The target is an HTH arsR-type domain-containing protein from Sphingomonadaceae.

Target sequence: MNALQVMSALAQTSRFEAFRVLVDALPEGMASSDIAAAIDTTPNTMSAHLAILERAGLVSSEKIGRSVIYRAETSTAEGLSEFLAHACQRGRTARKRHPAA

Starting antibody Fv, numbered sequentially along each chain: VH: QVQLVQSGAEVKKPGASVKVSCKASGYTFLFSMLSWVRQAPGQGIEWMGWIIPFYDVTNYAQKVQGRVTMTTDRSTSTAYMDLRSLRSDDTAVYYCARNAQDFGLDVSNPEGMDVWGQGTTVTVSS VL: DVVMTQSPLSLPVTLGQPASISCRSSQSVDLSKRNRYLNWFQQRPGQSPRRLIYKASNRDSGVPDRFSGSGSGTDFTLKISRVEAEDVGFYYCMQDYYHPYTFGGGTKVEIK

Modelled complex:
Amino acid sequence: MNALQVMSALAQTSRFEAFRVLVDALPEGMASSDIAAAIDTTPNTMSAHLAILERAGLVSSEKIGRSVIYRAETSTAEGLSEFLAHACQRGRTARKRHPAA
Amino acid sequence: QVQLVQSGAEVKKPGASVKVSCKASGYTFLFSMLSWVRQAPGQGIEWMGWIIPFYDVTNYAQKVQGRVTMTTDRSTSTAYMDLRSLRSDDTAVYYCARNAQDFGLDVSNPEGMDVWGQGTTVTVSS
Amino acid sequence: DVVMTQSPLSLPVTLGQPASISCRSSQSVDLSKRNRYLNWFQQRPGQSPRRLIYKASNRDSGVPDRFSGSGSGTDFTLKISRVEAEDVGFYYCMQDYYHPYTFGGGTKVEIK
Repeated sequence: MNALQVMSALAQTSRFEAFRVLVDALPEGMASSDIAAAIDTTPNTMSAHLAILERAGLVSSEKIGRSVIYRAETSTAEGLSEFLAHACQRGRTARKRHPAA
Repeated sequence: QVQLVQSGAEVKKPGASVKVSCKASGYTFLFSMLSWVRQAPGQGIEWMGWIIPFYDVTNYAQKVQGRVTMTTDRSTSTAYMDLRSLRSDDTAVYYCARNAQDFGLDVSNPEGMDVWGQGTTVTVSS
Repeated sequence: DVVMTQSPLSLPVTLGQPASISCRSSQSVDLSKRNRYLNWFQQRPGQSPRRLIYKASNRDSGVPDRFSGSGSGTDFTLKISRVEAEDVGFYYCMQDYYHPYTFGGGTKVEIK
């Protein structure tokens, strides 16, 4: 998991809100036009933001009939959470790593 | 001042590839969407795809999906469009054009394709 | 894809007279009454397209006052109040509300 890529993908208002909306829409997911409406932006702009989120592994898409349905990939966000938690613990437990001789 | 300067004209045979360059200056290249369009002789304008360089994300028109690759070189602020398996109906003037929207910090709606390159004529003939 | 239909396809005009170009989209391109995602481009002979109008009615920097845009929803108009010789060329509408971007078929303006 590339934590910097995930953080940079979430570090924009529209992308953060789109991810949150998609988490709330699990397991069904949402079409890009419905996501765009939910956060008050154009479908064109939303498509670009969804491509950024998908590149980072935060969402996935599936073609169902004529529609492309997006779903949040919560495992990616959980991975970032674990990464940050581990990084914060390293300073507290660094003394327990095997000291070099 | 915002500028997009494209590479020169190309003459190709069917089945070959062409790679058109577009050097950007005067704006935030990495976070802006750069589109590629083409215009066949005597015809209208057809969108081919876009790239947002920082995120390395692309979207290609279905008609050229599988034959086109859009890339960038961040160090020179240059975008590239590589079209493979050329056919005679790929003969066109190819343009790059930017969208002013900043996808890193953008809080406003897109304003369309406000700055265009000068065009690159690609001729595909036997 | 959103289909953009322009009329007329050819528009011969007398110098100094008004010209009007219509563009219709197959779907609304409005986010709101004040945000209408319709653009107009001018392409002079041998040149690349130049944006004239964005968000239906806003003139781009350096575009003469004789160019104006209007309309909403699916019906849009570009007007040239007094055609000058330099206005010869093709005019295209384009929507950037839906992905992908789509262009009208163009209108050729020429002096008769």

All structures and binding effects described here are computed predictions, not laboratory measurements.

The first mutant combines heavy-chain Q101L with light-chain H99V. Heavy-chain Gln101 grazes the target's Thr45 and His49, and light-chain His99 rests against its Asn44. Predicted affinity is lower than that of the starting design. Val99 still meets Asn44, but Leu101 only brushes Thr45. Heavy-chain Tyr55 also stops packing against target Arg15, and light-chain Asp96 loses its backbone hydrogen bond to Asn44, indirect losses that may explain the decline.

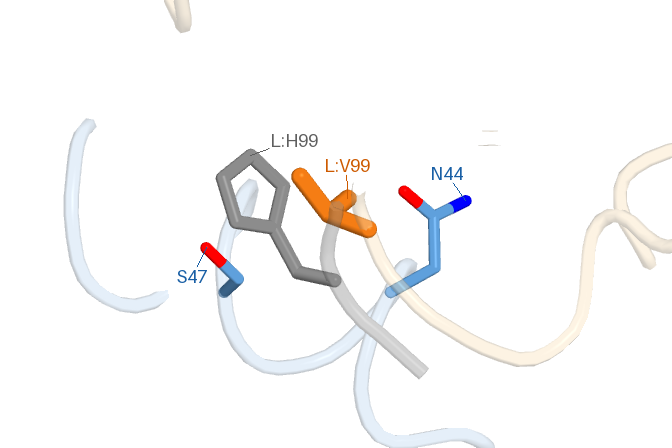
Light-chain H99V beside target Asn44 and Ser47, with the old side chain gray, the new one orange and target residues blue. Dashes in these pictures mark polar contacts in a single prediction; the description keeps to bonds found in a majority of the models.

Heavy-chain G104S + light-chain Y97W changes a CDR-H3 glycine that skims target Ala11 and a CDR-L3 tyrosine that lies against target Thr42 and Pro43, bonding backbone to backbone with Asn44. The modelled interaction is weaker than that of the best design so far. Trp97 preserves the tyrosine's contacts, and heavy-chain Leu105 gains a backbone hydrogen bond to target Gln12. However, light-chain Leu31 leaves target Thr41, perhaps displaced by the larger ring.

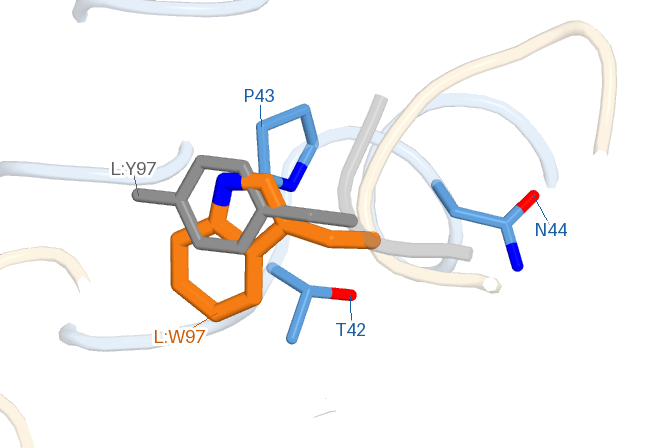
Light-chain Y97W with target Thr42, Pro43 and Asn44.

Next comes heavy-chain V57I + light-chain L31V + Y97L. Val57 nestles against the target's Ala51, Ile52 and Arg55, while Leu31 and Tyr97 cover its stretch from Thr41 to Asn44. The combination is predicted to be very detrimental to binding relative to the best design so far. No reliable placement emerges. Reshaping three packing residues may spoil the fit, but none can be singled out.

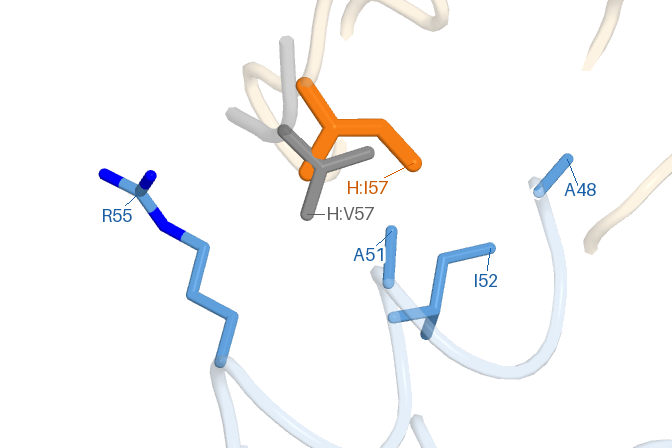
Heavy-chain V57I with target Ala48, Ala51, Ile52 and Arg55.

Heavy-chain Y55N + F103W + light-chain Y97K replaces three aromatics. Tyr55 hydrogen-bonds to target Arg15 and leans on it and Ile52. Phe103 bonds to Arg15 through its backbone and sits against target Ala48, His49 and Ile52, while Tyr97 covers Thr42 and Pro43. Against the best design so far, the computed effect on binding is strongly unfavorable. The binding arrangement becomes uncertain, plausibly because two broad rings give way to polar side chains while the third grows.

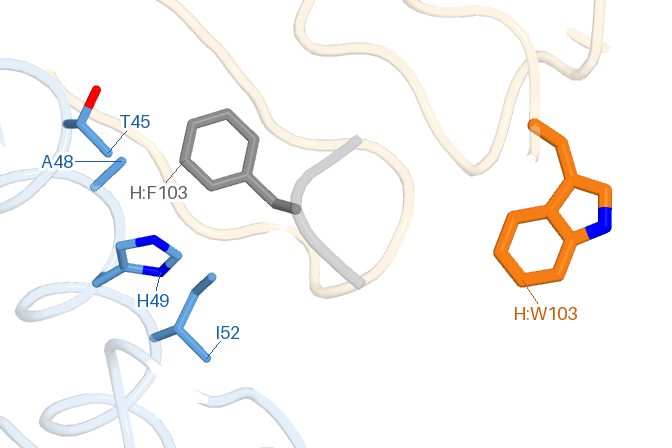
Heavy-chain F103W laid onto the earlier design's pose, with target Thr45, Ala48, His49 and Ile52.

Heavy-chain Y55S + V57I + light-chain Y37F alters both CDR-H2 residues that pack against target Ile52, along with a CDR-L1 tyrosine touching target Thr42. With these edits, the target is expected to be held far more weakly than by the best design so far. There is no trustworthy pose to inspect. Serine cannot match tyrosine's reach toward target Arg15, although the other edits may also contribute.

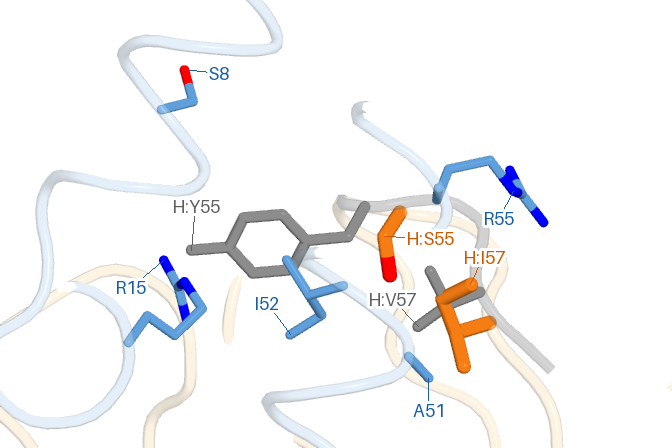
Heavy-chain V57I + Y55S with target Ser8, Arg15, Ala51, Ile52 and Arg55.

Heavy-chain Y55W + light-chain Y97H swaps rings at the contact with target Arg15 and Ile52 and at the contact with target Thr42 and Pro43. This mutant's predicted affinity falls far below that of the best design so far. Its position on the target is unresolved. Aromatic character alone seems insufficient, and tyrosine's shape or hydroxyl may matter at one or both sites.

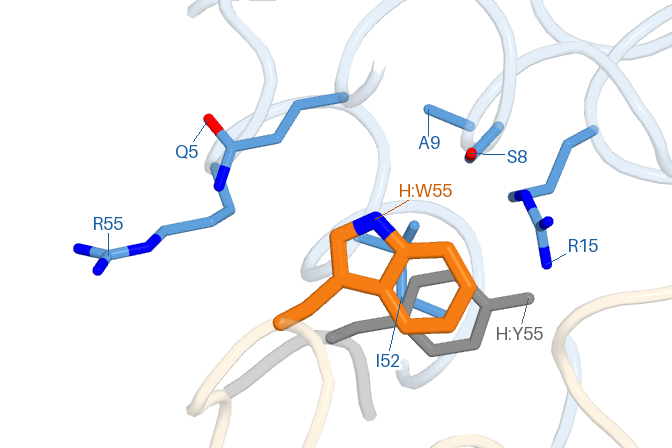
Heavy-chain Y55W with nearby target residues, including Ser8, Arg15, Ile52 and Arg55.

Heavy-chain F103W + D106N stays within CDR-H3, where Phe103 fits against target Ala48, His49 and Ile52 and Asp106 lightly touches target Gln12. The binder forms a much weaker modelled interaction than the best design so far. Trp103 keeps the backbone bond to target Arg15 but trades Ile52 for Thr45, and heavy-chain Tyr55 loses its packing against Arg15. The larger ring may fit poorly, though Asn106, still just touching Gln12, also removes a charge.

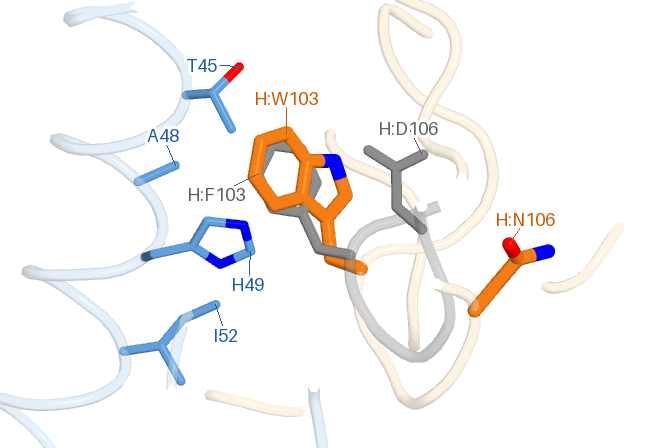
Heavy-chain F103W + D106N with target Thr45, Ala48, His49 and Ile52.

Heavy-chain T28N + L105K changes a CDR-H1 residue and a CDR-H3 residue, neither in steady contact with the target. The pair is predicted to benefit binding relative to the best design so far, and both edits are carried forward. Asn28 remains out of contact, Lys105 brushes target Gln12, and heavy-chain Asp56 gains a backbone hydrogen bond to target Arg55. Lysine may suit an exposed position better than leucine, but the contacts explain little of the gain.

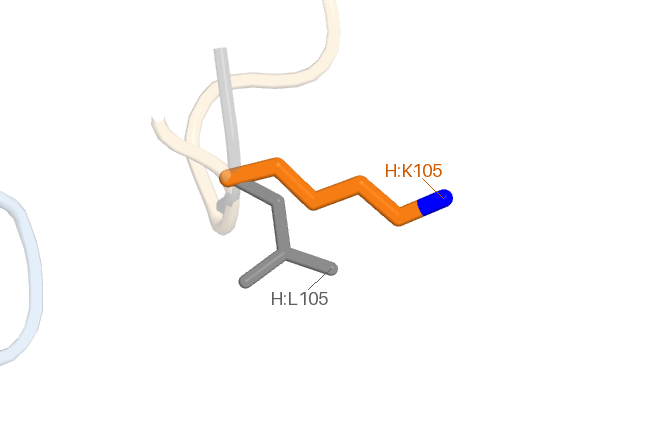
Heavy-chain L105K, with no target residue close enough to be drawn.

Heavy-chain F103E + D106I + light-chain H99Q follows. Phe103 occupies its patch beside target Ile52, Asp106 now hydrogen-bonds to target Gln12 and Thr13, and His99 grazes target Asn44 and Ser47. The computed effect on binding is unfavorable compared with the best design so far. The pose shifts, leaving Glu103 without a steady partner, Ile106 at target Ser8 and Arg15, and Gln99 against Asn44. Heavy-chain Tyr55 abandons Arg15, and heavy-chain Asp56 loses its salt bridge to target Arg55. A carboxylate probably cannot replace the ring on this largely nonpolar patch.

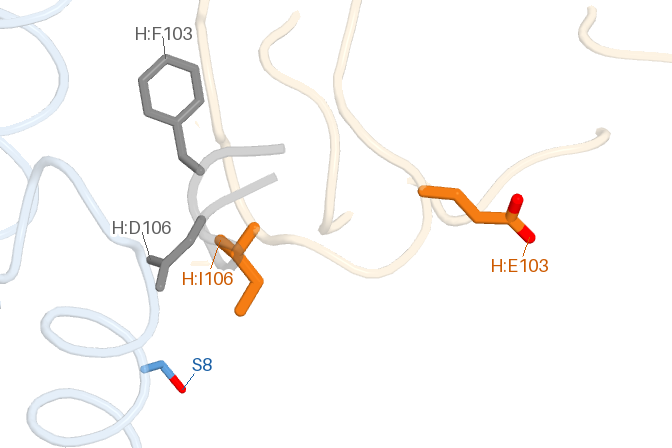
Heavy-chain F103E + D106I near target Ser8, with the old binder laid onto the new pose.

Heavy-chain N59E + F103Q + G104N replaces the same ring, plus residues that skim target Ser47 and Ala11 respectively. The target is expected to be held much more weakly than by the best design so far. Glu59 gains a hydrogen bond to Ser47, but neither Gln103 nor Asn104 makes steady contact. Heavy-chain Asp106 gives up bonds to target Gln12 and the Thr13 backbone for a salt bridge with Arg15. New polar links apparently do not compensate for the lost packing.

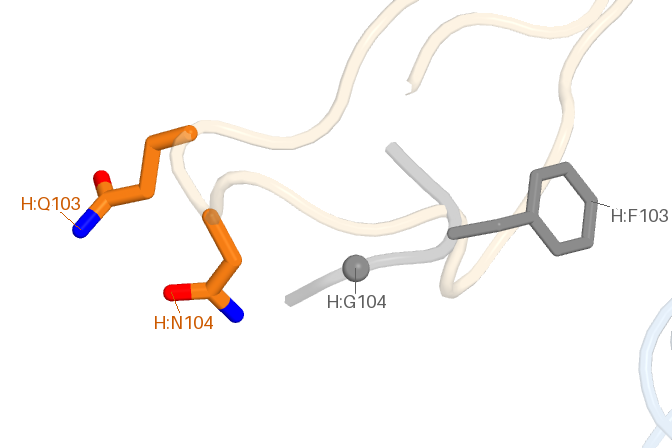
Heavy-chain F103Q + G104N, with the old binder laid onto the new pose and no target residue close enough to be drawn.

In heavy-chain Y55V + light-chain L31A + D96S, the original residues engage target Arg15 and Ile52, target Asp40 through Thr42, and target Asn44, respectively. Computed affinity is far lower than for the best design so far. The complex has no dependable geometry. All three side chains shrink, which probably strips away too much contact surface.

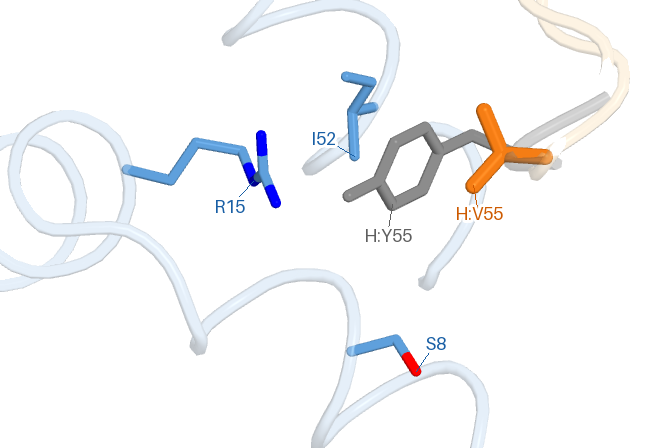
Heavy-chain Y55V laid onto the earlier design's pose, with target Ser8, Arg15 and Ile52.

Light-chain D96N + H99L edits CDR-L3, where Asp96 makes a backbone hydrogen bond to target Asn44 and His99 only grazes Asn44 and Ser47. The modelled interaction is stronger than that of the best design so far, so both edits are kept. Asn96 retains the bond and Leu99 settles against Asn44. Heavy-chain Asp56 exchanges its backbone bond to target Arg55 for packing, and heavy-chain Asp106 loses its bond to target Gln12. Closer packing or removal of a charge near Asn44 could account for the gain.

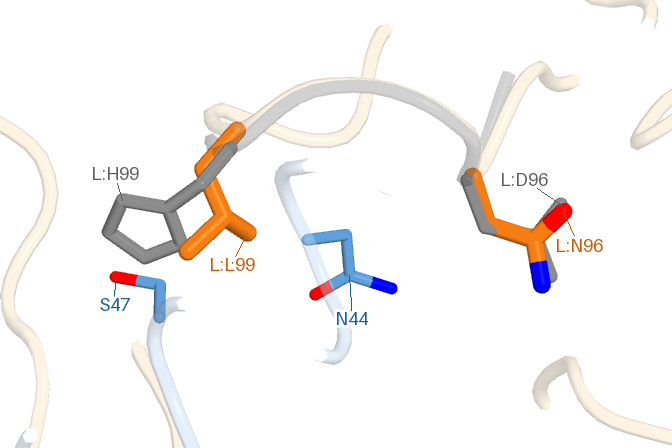
Light-chain D96N + H99L with target Asn44 and Ser47.

Heavy-chain G104N + M113I changes the glycine skimming target Ala11 and a methionine with no lasting target contact. Relative to the best design so far, the pair is predicted to be roughly neutral for binding, and it is not adopted. Asn104 brushes Ala11 and Gln12, Ile113 stays clear, and heavy-chain Lys105 gains a backbone bond to Gln12. Position 104 thus seems able to accommodate a side chain when Phe103 remains.

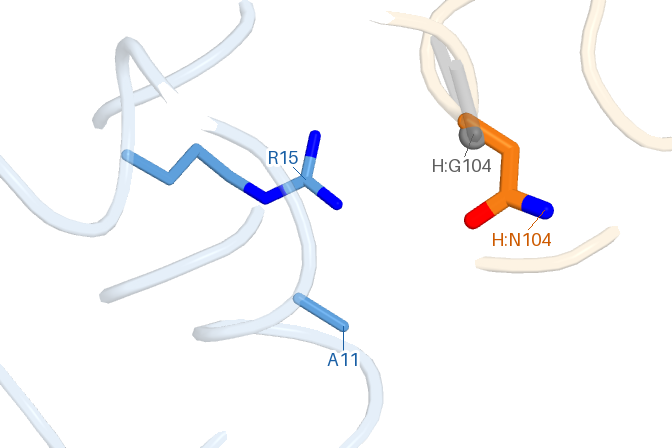
Heavy-chain G104N with target Ala11 and Arg15.

Light-chain Y98H + L99V + Y101V makes three CDR-L3 side chains smaller. Tyr98 lies against target Pro43, while Leu99 and Tyr101 press on target Asn44, with Tyr101 also hydrogen-bonding to it. The computed effect on binding is favorable compared with the best design so far, and all three edits are carried forward. Val99 keeps its packing, but His98 and Val101 merely graze Asn44. Backbone bonds form from heavy-chain Asp56 to target Arg55 and from heavy-chain Lys105 to target Gln12. A slimmer loop may let the heavy chain seat better, though the local contacts do not explain the improvement.

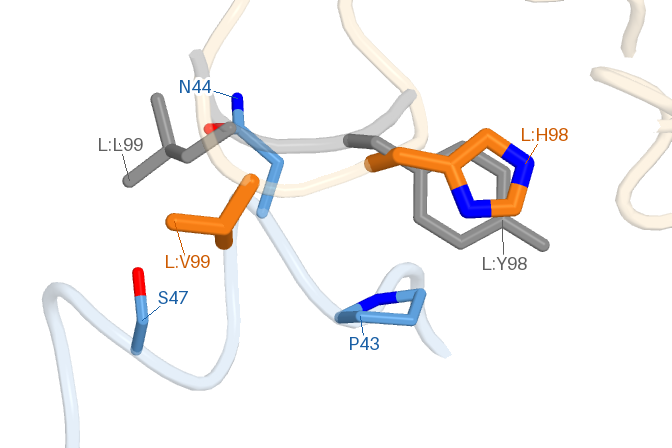
Light-chain L99V + Y98H with target Pro43, Asn44 and Ser47.

Heavy-chain D56A + K105F replaces the residues making those two backbone bonds, of which Asp56 also forms a salt bridge with target Arg55. The target is expected to be held more weakly than by the best design so far. Ala56 keeps the backbone bond but cannot supply the salt bridge. Phe105 only brushes target Ala11 and Gln12, and heavy-chain Phe103 loses target Ile52. The missing charge pair is a plausible cause, but either edit could contribute.

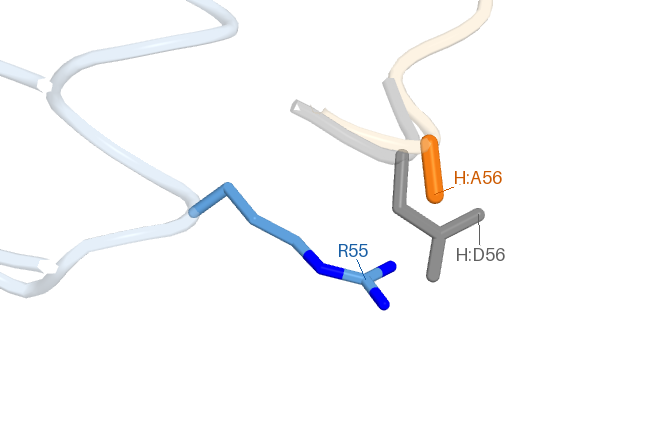
Heavy-chain D56A with target Arg55.

Heavy-chain M33F + V57M alters a CDR-H1 methionine just touching target Ala48 and the valine tucked against target Ala51, Ile52 and Arg55. Predicted affinity is far below that of the best design so far. No convincing pose is found. Both replacements are larger and may crowd the face of this target helix.

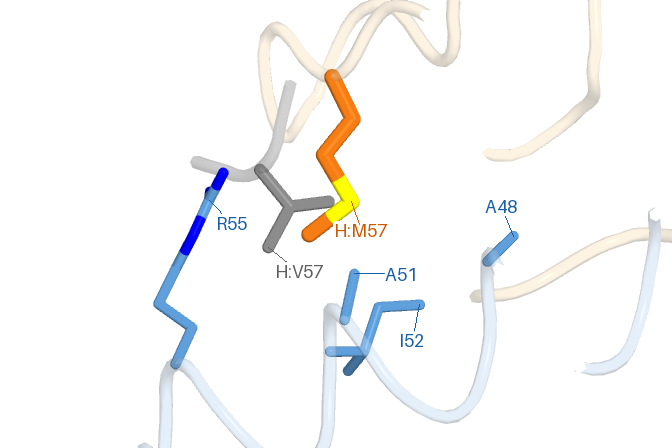
Heavy-chain V57M with target Ala48, Ala51, Ile52 and Arg55.

Heavy-chain G104P + light-chain N96Q changes the glycine near target Ala11 and the asparagine with a backbone bond to target Asn44. The modelled interaction is much weaker than that of the best design so far. Gln96 retains the bond and Pro104 skims Ala11 and Gln12, while heavy-chain Tyr55 stops packing against target Arg15. These modest changes hardly explain so large a drop, though proline may strain CDR-H3.

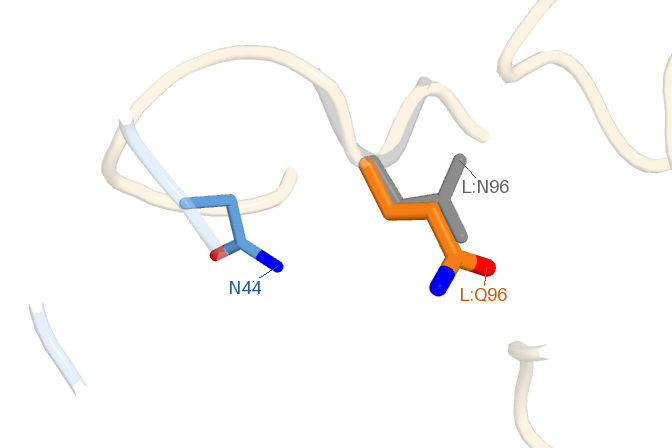
Light-chain N96Q with target Asn44.

Heavy-chain V57P + Q101L + light-chain V101W replaces the valine against target Ala51, Ile52 and Arg55, together with residues grazing target Thr45 and Asn44 respectively. The combination is predicted to be highly detrimental to binding relative to the best design so far. The binder cannot be placed with confidence. Proline could distort CDR-H2 and tryptophan could crowd Asn44, but the effects are not separable.

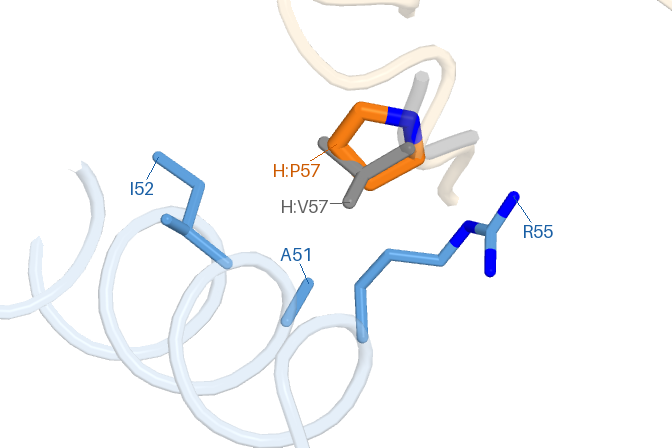
Heavy-chain V57P laid onto the earlier design's pose, with target Ala51, Ile52 and Arg55.

The best design overall carries heavy-chain T28N + L105K and light-chain D96N + Y98H + H99V + Y101V. It is predicted to bind far better than the starting design, with a confidently modelled interface.

Final sequence: VH: QVQLVQSGAEVKKPGASVKVSCKASGYNFLFSMLSWVRQAPGQGIEWMGWIIPFYDVTNYAQKVQGRVTMTTDRSTSTAYMDLRSLRSDDTAVYYCARNAQDFGKDVSNPEGMDVWGQGTTVTVSS VL: DVVMTQSPLSLPVTLGQPASISCRSSQSVDLSKRNRYLNWFQQRPGQSPRRLIYKASNRDSGVPDRFSGSGSGTDFTLKISRVEAEDVGFYYCMQNYHVPVTFGGGTKVEIK

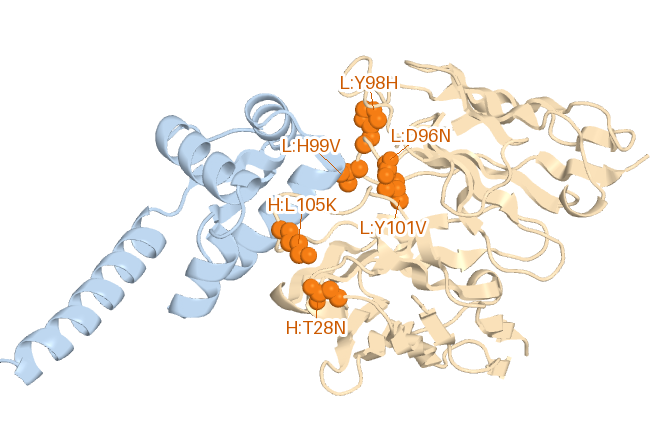
The whole final complex, with the target pale blue, the binder pale orange and side chains that differ from the start as orange spheres.

For this target, the predictions favor a closely fitted heavy-chain core: Tyr55 against target Ser8, Arg15 and Ile52, compact Val57 against Ala51, Ile52 and Arg55, and Phe103 against Ala48, His49 and Ile52, with Trp50 also covering Ala48. Around that core they favor polar heavy-chain partners, with acidic Asp56 for target Arg55, Lys105 for a backbone bond to Gln12, Asp106 for Thr13 and Glu111 for Thr45.

On the light chain, the predictions favor keeping Leu31, Tyr37 and Tyr97 over the target's Asp40 to Pro43, and the backbone bonds from Asn96 and Tyr97 to its Asn44. Nearby, they favor neutral Asn96 and the smaller His98, Val99 and Val101, the last two compact and nonpolar.

They argue against replacing heavy-chain Tyr55, Val57 or Phe103 or light-chain Tyr97, even with similar residues, and against removing the charge of heavy-chain Asp56 or putting proline in the contacting heavy-chain loops. Every mutant combines edits, so these preferences are inferences, but the predicted gains all come from adjusting the margins while leaving the core residues in place.